# Changing a nanobody against a Bacillaceae stress protein

The target, a stress protein from Bacillaceae: MNFCSNKYKNYPWQHIVFFKFNEKSTNEYEQCLLDVLLSFKKTIPGIIELTAAFNDTDELDRIQGFRLGLQIIFENKQSLIEYAMNPNHLYFQKQLGPVFENAIVVDYPLKYEKKK

The starting nanobody, numbered sequentially like the target: EVQLVESGGGTVQPGGSLRLSCEVSGTFSRILLMGWDRQAPGKQRELVATIYRDGITFYADSVKGRFAISRDKDKNTVYLEMNNLKPEDTAVYYCDVVTVDSDRGEADDSWGQGTQVTVSS

Computed backbone of the complex, before any changes:
């Protein structure tokens, strides 16, 4: 089976995660989790941009219980793969575990279109 | 402004021990983690050890079992106990701190000027 390869597979990659917390969580604990996420910009290589914040939408009926958002742009797909095993990410996962209920994860490459 | 002052470097023989310390002062957001990096001549700076606010630690494989990071509970001071030192540990050691301002969605890292550790006979 032949794949049409993209010769320049080093596109930046968007990584988006929304977190839902269980009943053991507190506002203070969720703040600590946010702090760890924000630190990734300085502790994890290959990040171009990172934002994290609590959900502040006016569309309250669409929250579905997801209170914390994370958005990362990685330099390439390899940086996203290595992020998964980075000690600082594993630390976050360990801290998240006791209060974790669910997450939504969206990953996609950022492919730029040529202007006419 | 954040200031970091490293101390405790010096020259020791192979198998010797040193204790590095670093005091963080100035105006800063919440400290999330503190740590030590090192840079040998002609090499890239590498992570040595990290300690989080809750006391969880990480070590580079090259120093596991020989180095121990700790912090003073009453001060913004971090220590690196270095035991069974080898010539390969010769480097400038930099203390670093990562601070977070979640109201602004910002993080900063700061390093000190470094302290020289030399392991030679």
């Amino acid at each position: 089976m032949n794949f049409c390869s993209n010769k320049y597979k080093n596109y930046p990659w968007q990584h988006i995660v929304f977190f839902k917390f269980n009943e053991k969580s507190t506002n203070e604990y969720e703040q600590c989790l946010l702090d760890v996420l924000l630190s990734f910009k300085k502790t994890i290589p290959g990040i171009i941009e990172l934002t994290a914040a609590f959900n502040d939408t006016d569309e309250l009926d669409r929250i579905q219980g997801f209170r914390l958002g994370l958005q990362i742009i990685f330099e390439n797909k390899q940086s996203l793969i290595e992020y998964a095993m980075n000690p600082n990410h594993l630390y976050f996962q360990k801290q998240l575990g006791p209060v974790f209920e669910n997450a939504i994860v969206v990953d996609y490459p950022l492919k730029y279109e040529k202007k006419k | 402004e954040v200031q970091l002052v490293e101390s405790g470097g010096g020259t020791v023989q192979p198998g010797g021990s040193l204790r590095l310390s670093c005091e963080v002062s100035g105006t800063f957001s919440r400290i999330l983690l503190m740590g030590w990096d090192r840079q040998a001549p002609g090499k890239q700076r590498e992570l040595v050890a990290t300690i989080y606010r809750d006391g969880i630690t990480f070590y580079a494989d090259s120093v596991k079992g020989r180095f121990a990071i700790s912090r003073d509970k009453d001060k913004n001071t971090v220590y690196l106990e270095m035991n069974n030192l080898k010539p390969e540990d010769t480097a400038v050691y930099y203390c670093d701190v990562v601070t977070v301002d979640s109201d602004r969605g910002e993080a900063d890292d700061s390093w000190g000027q470094g302290t020289q550790v030399t392991v030679s006979s």

Every structure and every effect on binding described here was computed, not measured in an experiment.

## F58→V/A107→W

The binder's F58, in CDR2, lay against target P87 and Y91, while A107, in CDR3, only grazed target L38, S39 and K42. Replacing both was predicted to diminish binding. V58 reached N88 but lost Y91, and W107 met target K41. Losing an aromatic contact may have outweighed the gains, though the two changes could not be separated.

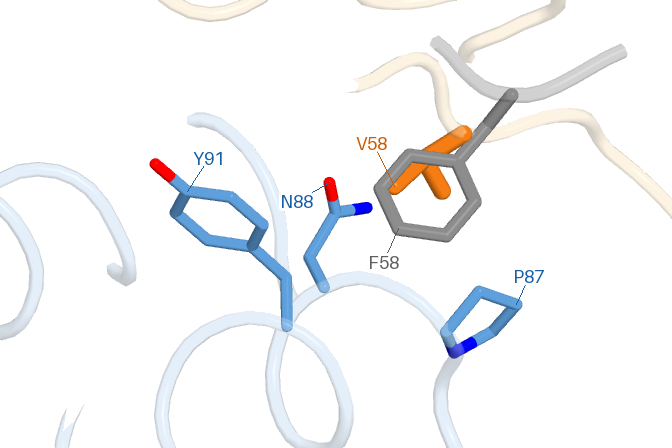
F58→V beside target P87, N88 and Y91, with the old side chain gray, the new one orange and target residues blue. Throughout, dashed lines are the polar contacts of just the one model drawn; the text goes by what most predictions agree on, which may be fewer bonds.

## D54→K/V100→Y

In the starting design, D54 of CDR2 hydrogen-bonded to target Y91, and V100 of CDR3 rested on target D35, L38 and S39. This variant was predicted to destabilize the complex severely, and it could not be placed reliably. Lysine cannot accept a hydrogen bond as aspartate does, and tyrosine may have crowded the valine's site.

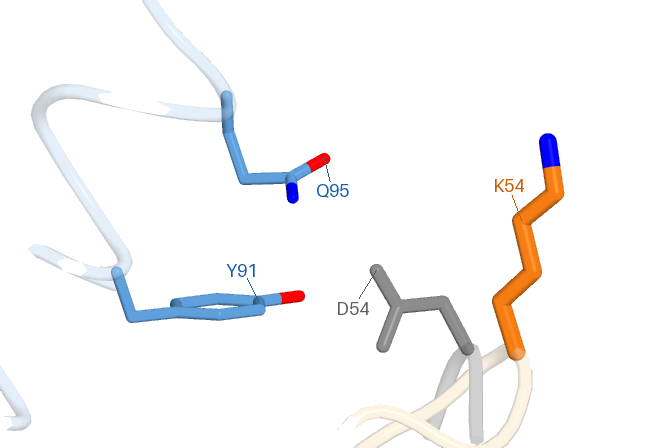
D54→K laid onto the earlier pose, with target Y91 and Q95.

## Y52→W/D54→N

Binder Y52, in CDR2, hydrogen-bonded to target N88 and leaned on Y91, the partner of D54. A steep fall in binding was predicted when both were changed, and no dependable pose emerged. The larger ring without a hydroxyl, the lost charge, or both may have disrupted this polar cluster.

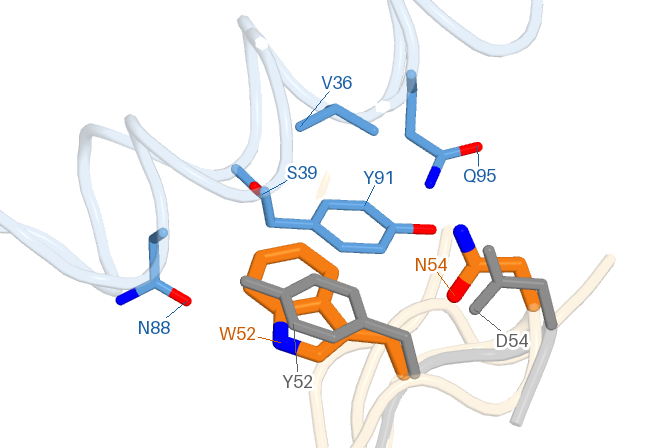
Y52→W/D54→N laid onto the earlier pose, with target V36, S39, N88, Y91 and Q95.

## F58→V/S102→K

The valine at 58 returned alongside a change to CDR3's S102, which hydrogen-bonded to target Q31 and touched L34. Predicted binding was essentially unchanged, and the starting design was retained. K102 formed a salt bridge with target D35, but the binder's R30 lost its own, and V58 held only P87. Gains and losses apparently cancelled.

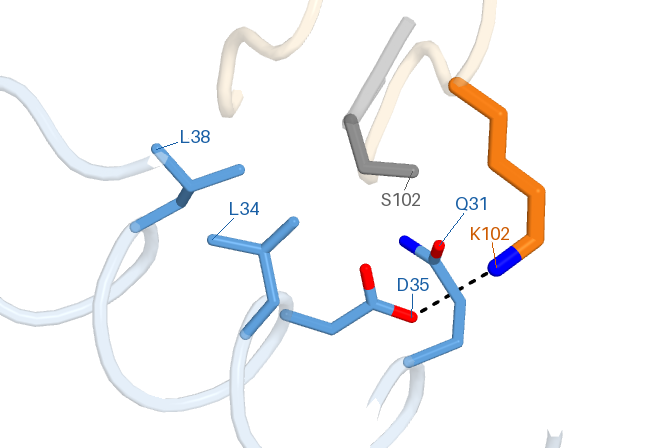
S102→K with target Q31, L34, D35 and L38.

## I56→L/S102→Y

Binder I56, in CDR2, sat against target Y91, and S102 again offered its hydroxyl to Q31. Together the changes were predicted to boost binding, making this the best design so far. In a shifted pose, L56 kept Y91, while Y102 hydrogen-bonded to target Q31 and D35 and lay along L34 and L38. The tyrosine's longer reach plausibly helped, although the leucine may have contributed.

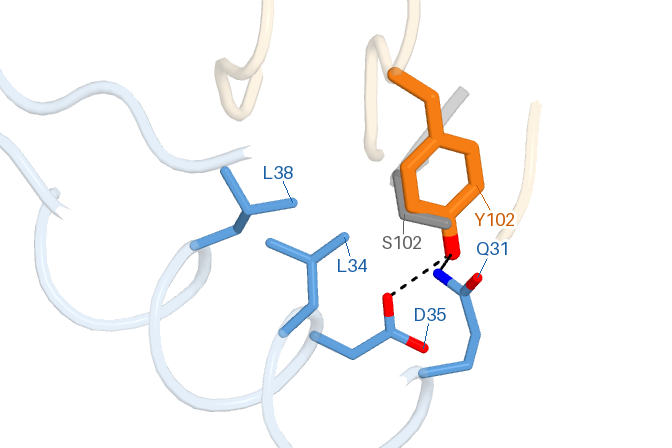
S102→Y with target Q31, L34, D35 and L38.

## Y102→R

The newly installed tyrosine, bonded to target Q31 and D35, was next replaced on its own. Arginine was predicted to stabilize the complex further and was carried forward. It formed salt bridges with target E28 and D35 and lay against Q31. The pose shifted again: binder D54 gained a hydrogen bond to Q95 and L56 reached K94, while R53 lost its salt bridge to D35. A long side chain ending in a broad positive group probably suited the acidic residues along this target helix.

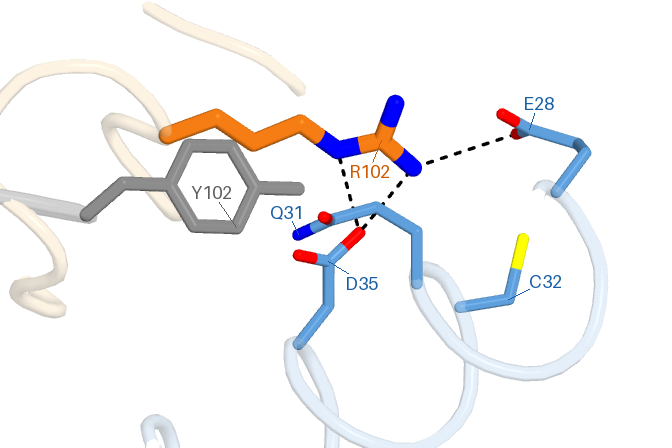
Y102→R with target E28, Q31, C32 and D35, the old binder laid onto the new pose.

## L33→I/D108→P

Both binder residues were peripheral, with CDR1's L33 brushing target T43 and N88, and CDR3's D108 brushing K42. The pair was predicted to diminish binding drastically, leaving the pose uncertain. Such faint contacts did not explain the loss; branching near the backbone or a rigid proline may have distorted the loops.

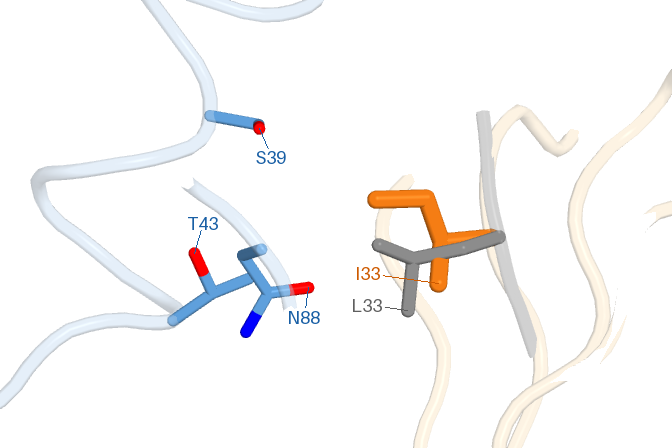
L33→I laid onto the earlier pose, with target S39, T43 and N88.

## D54→W/V100→N

In the best design so far, D54 hydrogen-bonded to target Y91 and Q95, and V100 touched D35. The modelled complex was strongly destabilized by these changes. W54 spread over target D35, V36 and Y91, and N100 hydrogen-bonded to D35, but the binder moved. Its Y52, L56 and F58 lost Y91, K94 and P87, respectively. The new contacts seemingly could not repay the loosening of CDR2.

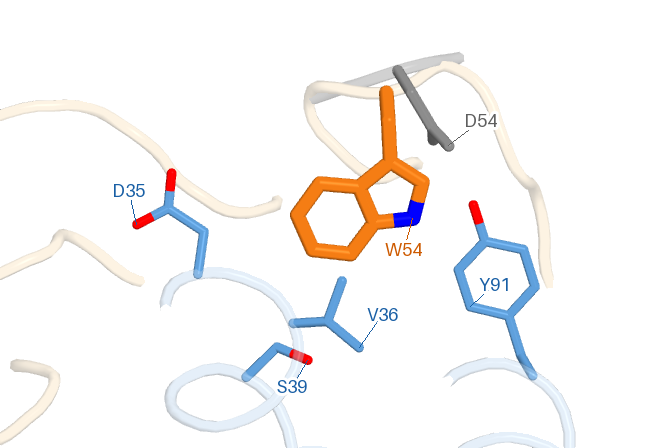
D54→W with target D35, V36, S39 and Y91, the old binder laid onto the new pose.

## D54→Y/G105→L

Another aromatic replaced D54, the partner of target Y91 and Q95, while leucine replaced G105, a CDR3 residue just within reach of target L38. Predicted binding dropped sharply, with no credible placement. The compact carboxylate may have been hard to replace, or the loop may have needed glycine's flexibility.

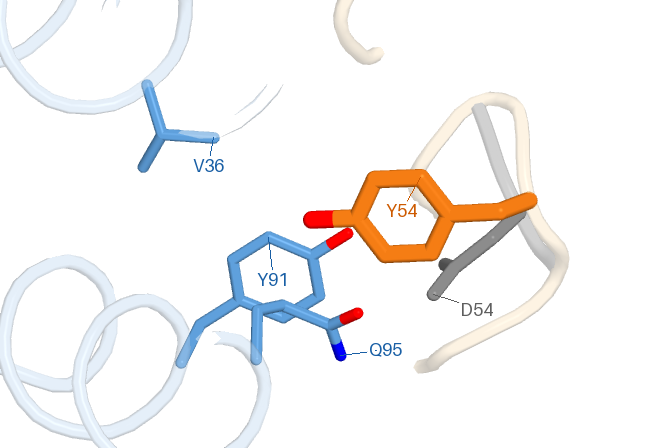
D54→Y laid onto the earlier pose, with target V36, Y91 and Q95.

## Y52→V/V98→H

Binder Y52 linked target N88 and Y91, and V98 in CDR3 rested against target T43. This combination was predicted to destabilize the complex greatly, and its geometry remained unresolved. Valine offered neither ring nor hydroxyl, while histidine may have been too large or polar beside T43.

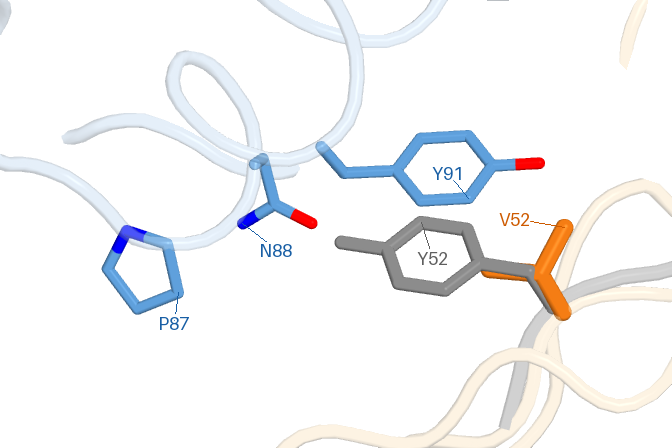
Y52→V laid onto the earlier pose, with target P87, N88 and Y91.

## Y52→F/F58→E

Here Y52 gave up only the hydroxyl directed at target N88, and F58, which covered target P87, became acidic. The prediction was for greatly diminished binding, without a trustworthy pose. The missing hydrogen bond could have been responsible, but so could a charge placed against proline's nonpolar ring.

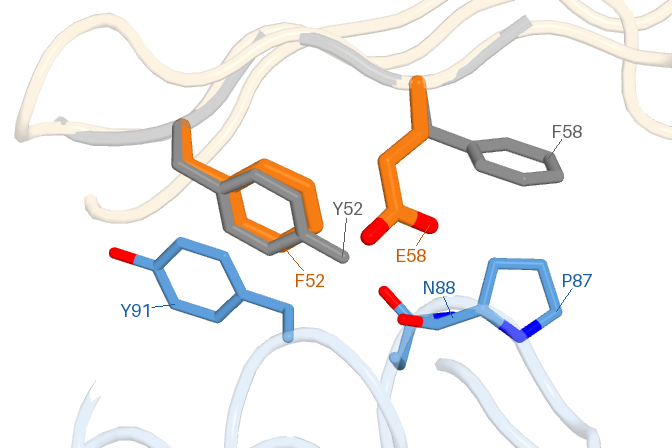
Y52→F/F58→E laid onto the earlier pose, with target P87, N88 and Y91.

## R53→E/F58→Y

By this stage CDR2's R53 had no persistent target partner, while F58 still lay on P87. Changing the two was predicted to destabilize the complex markedly. Y58 retained P87, and E53 scarcely reached target Y91. Binder D54 gained a salt bridge to K94 but lost its hydrogen bond to Y91, and L56 left K94. Reversing the charge beside D54 may have unsettled the loop.

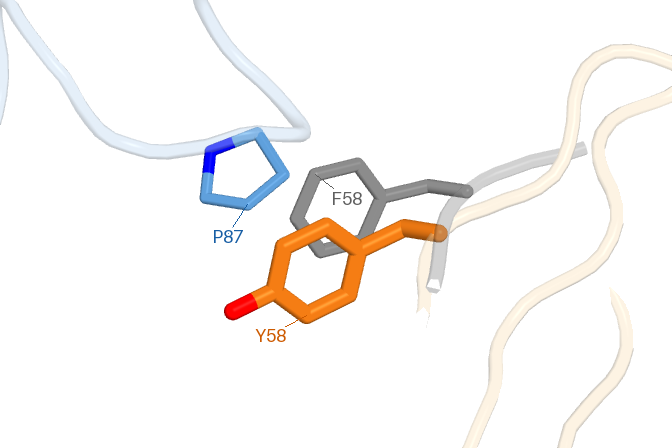
F58→Y with target P87.

## A107→Q

The binder's A107, only loosely in touch with target L38, S39 and K42, was changed alone. Glutamine was predicted to diminish binding heavily and gave no reliable pose. The contacts offered no explanation, and bulk alone seemed insufficient, since the earlier variant with tryptophan here had kept a pose.

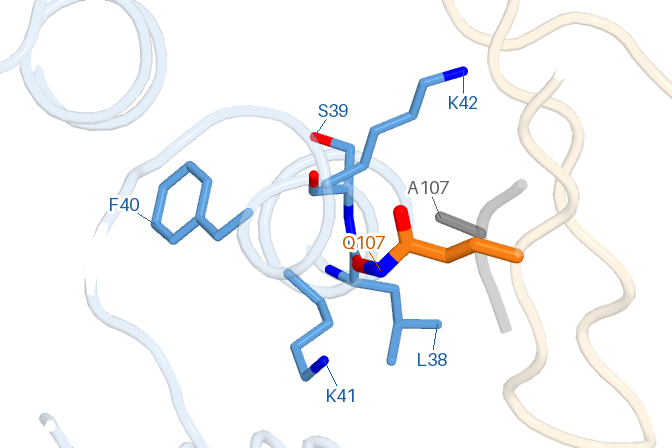
A107→Q with target L38, S39, F40, K41 and K42.

## L33→G/R102→K

Binder L33 lay at the fringe of target T43 and N88, whereas R102 bridged E28 and D35. A large destabilization was predicted for this variant, whose placement was uncertain. Lysine may not have spanned both acids, but it had been tolerated at 102 in an earlier setting, so loop loosening by glycine was also plausible.

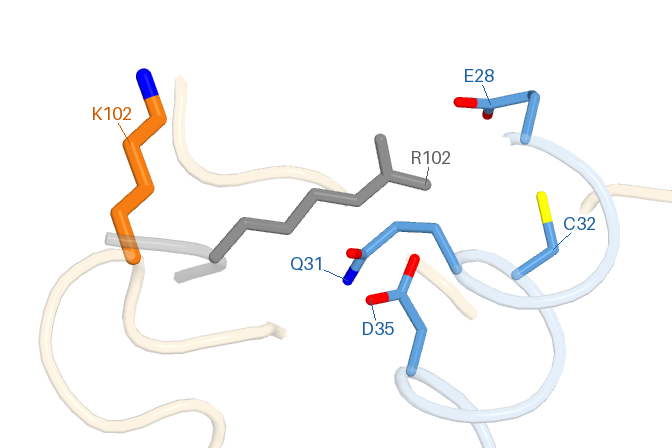
R102→K laid onto the earlier pose, with target E28, Q31, C32 and D35.

## R30→K/Y52→E

R30, in the binder's CDR1, formed a salt bridge with target D35, and Y52 engaged N88 and Y91. These changes were expected to diminish binding substantially, and no convincing pose was found. Lysine preserved the charge, so losing the tyrosine was the likelier cause, though it was not isolated.

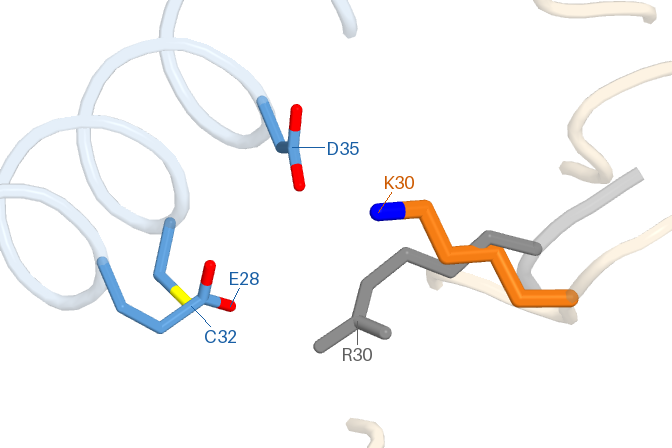
R30→K laid onto the earlier pose, with target E28, C32 and D35.

## L32→I/F58→Y

The binder's L32, in CDR1, nestled against target D35 and V36, and F58 against P87. The pair was predicted to boost binding and became the best design so far. Both new residues kept the same partners, and binder V100 regained target L38. A subtly closer fit may have helped, but neither change could be credited alone. The presence of Y58 here suggested that R53→E had caused the earlier loss.

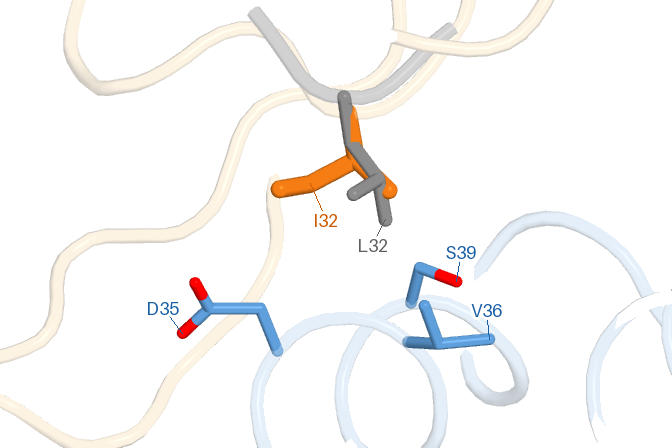
L32→I with target D35, V36 and S39.

## D109→S

CDR3's D109 lay against target K42 without forming a salt bridge. Serine left the predicted stability of the complex about the same and was not adopted. It still touched K42, suggesting that this contact depended little on charge.

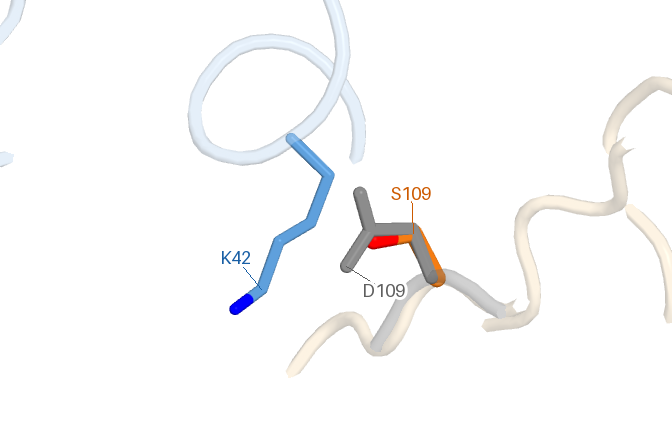
D109→S with target K42.

## The final design

The best design overall carried L32→I/I56→L/F58→Y/S102→R. It was predicted to bind far better than the starting nanobody, with a confidently modelled interface.

Its sequence: EVQLVESGGGTVQPGGSLRLSCEVSGTFSRIILMGWDRQAPGKQRELVATIYRDGLTYYADSVKGRFAISRDKDKNTVYLEMNNLKPEDTAVYYCDVVTVDRDRGEADDSWGQGTQVTVSS

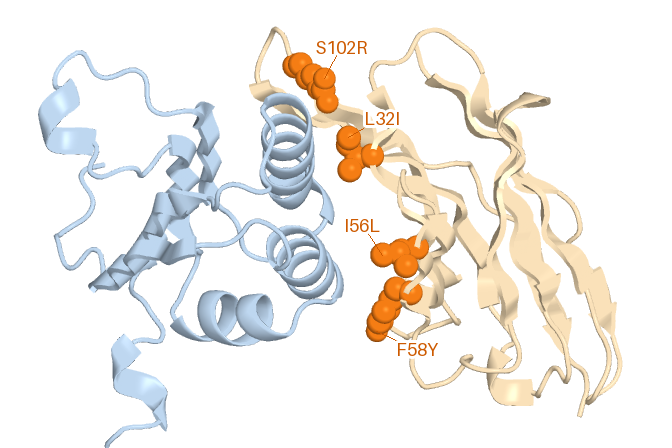
The whole final complex, with the target pale blue, the binder pale orange and the side chains that differ from the start as orange spheres.

## What this target wants

The predictions favored a binder that gripped two helical patches. On the first, target E28 and D35 called for positive side chains: R102 reached both, and R30 also paired with D35. Arginine at 102 was the only gain traced to a single change. Nearby, compact nonpolar residues at binder positions 32, 98 and 100 covered the stretch from target D35 to T43.

On the second patch, centered on target Y91, the predictions favored Y52 for its ring and its hydrogen bond to N88, and D54 for hydrogen bonds to Y91 and Q95. An aliphatic residue at 56 and an aromatic one at 58, against P87, completed the grip.

Every variant replacing binder Y52, D54, L33 or V100 was predicted to bind far worse, although each carried a second change. The predictions also argued against glutamate at 53 or 58, with the same caveat, and against glutamine at 107. Position 109 tolerated serine, but slight contact with the target did not otherwise mark a position as safe to change.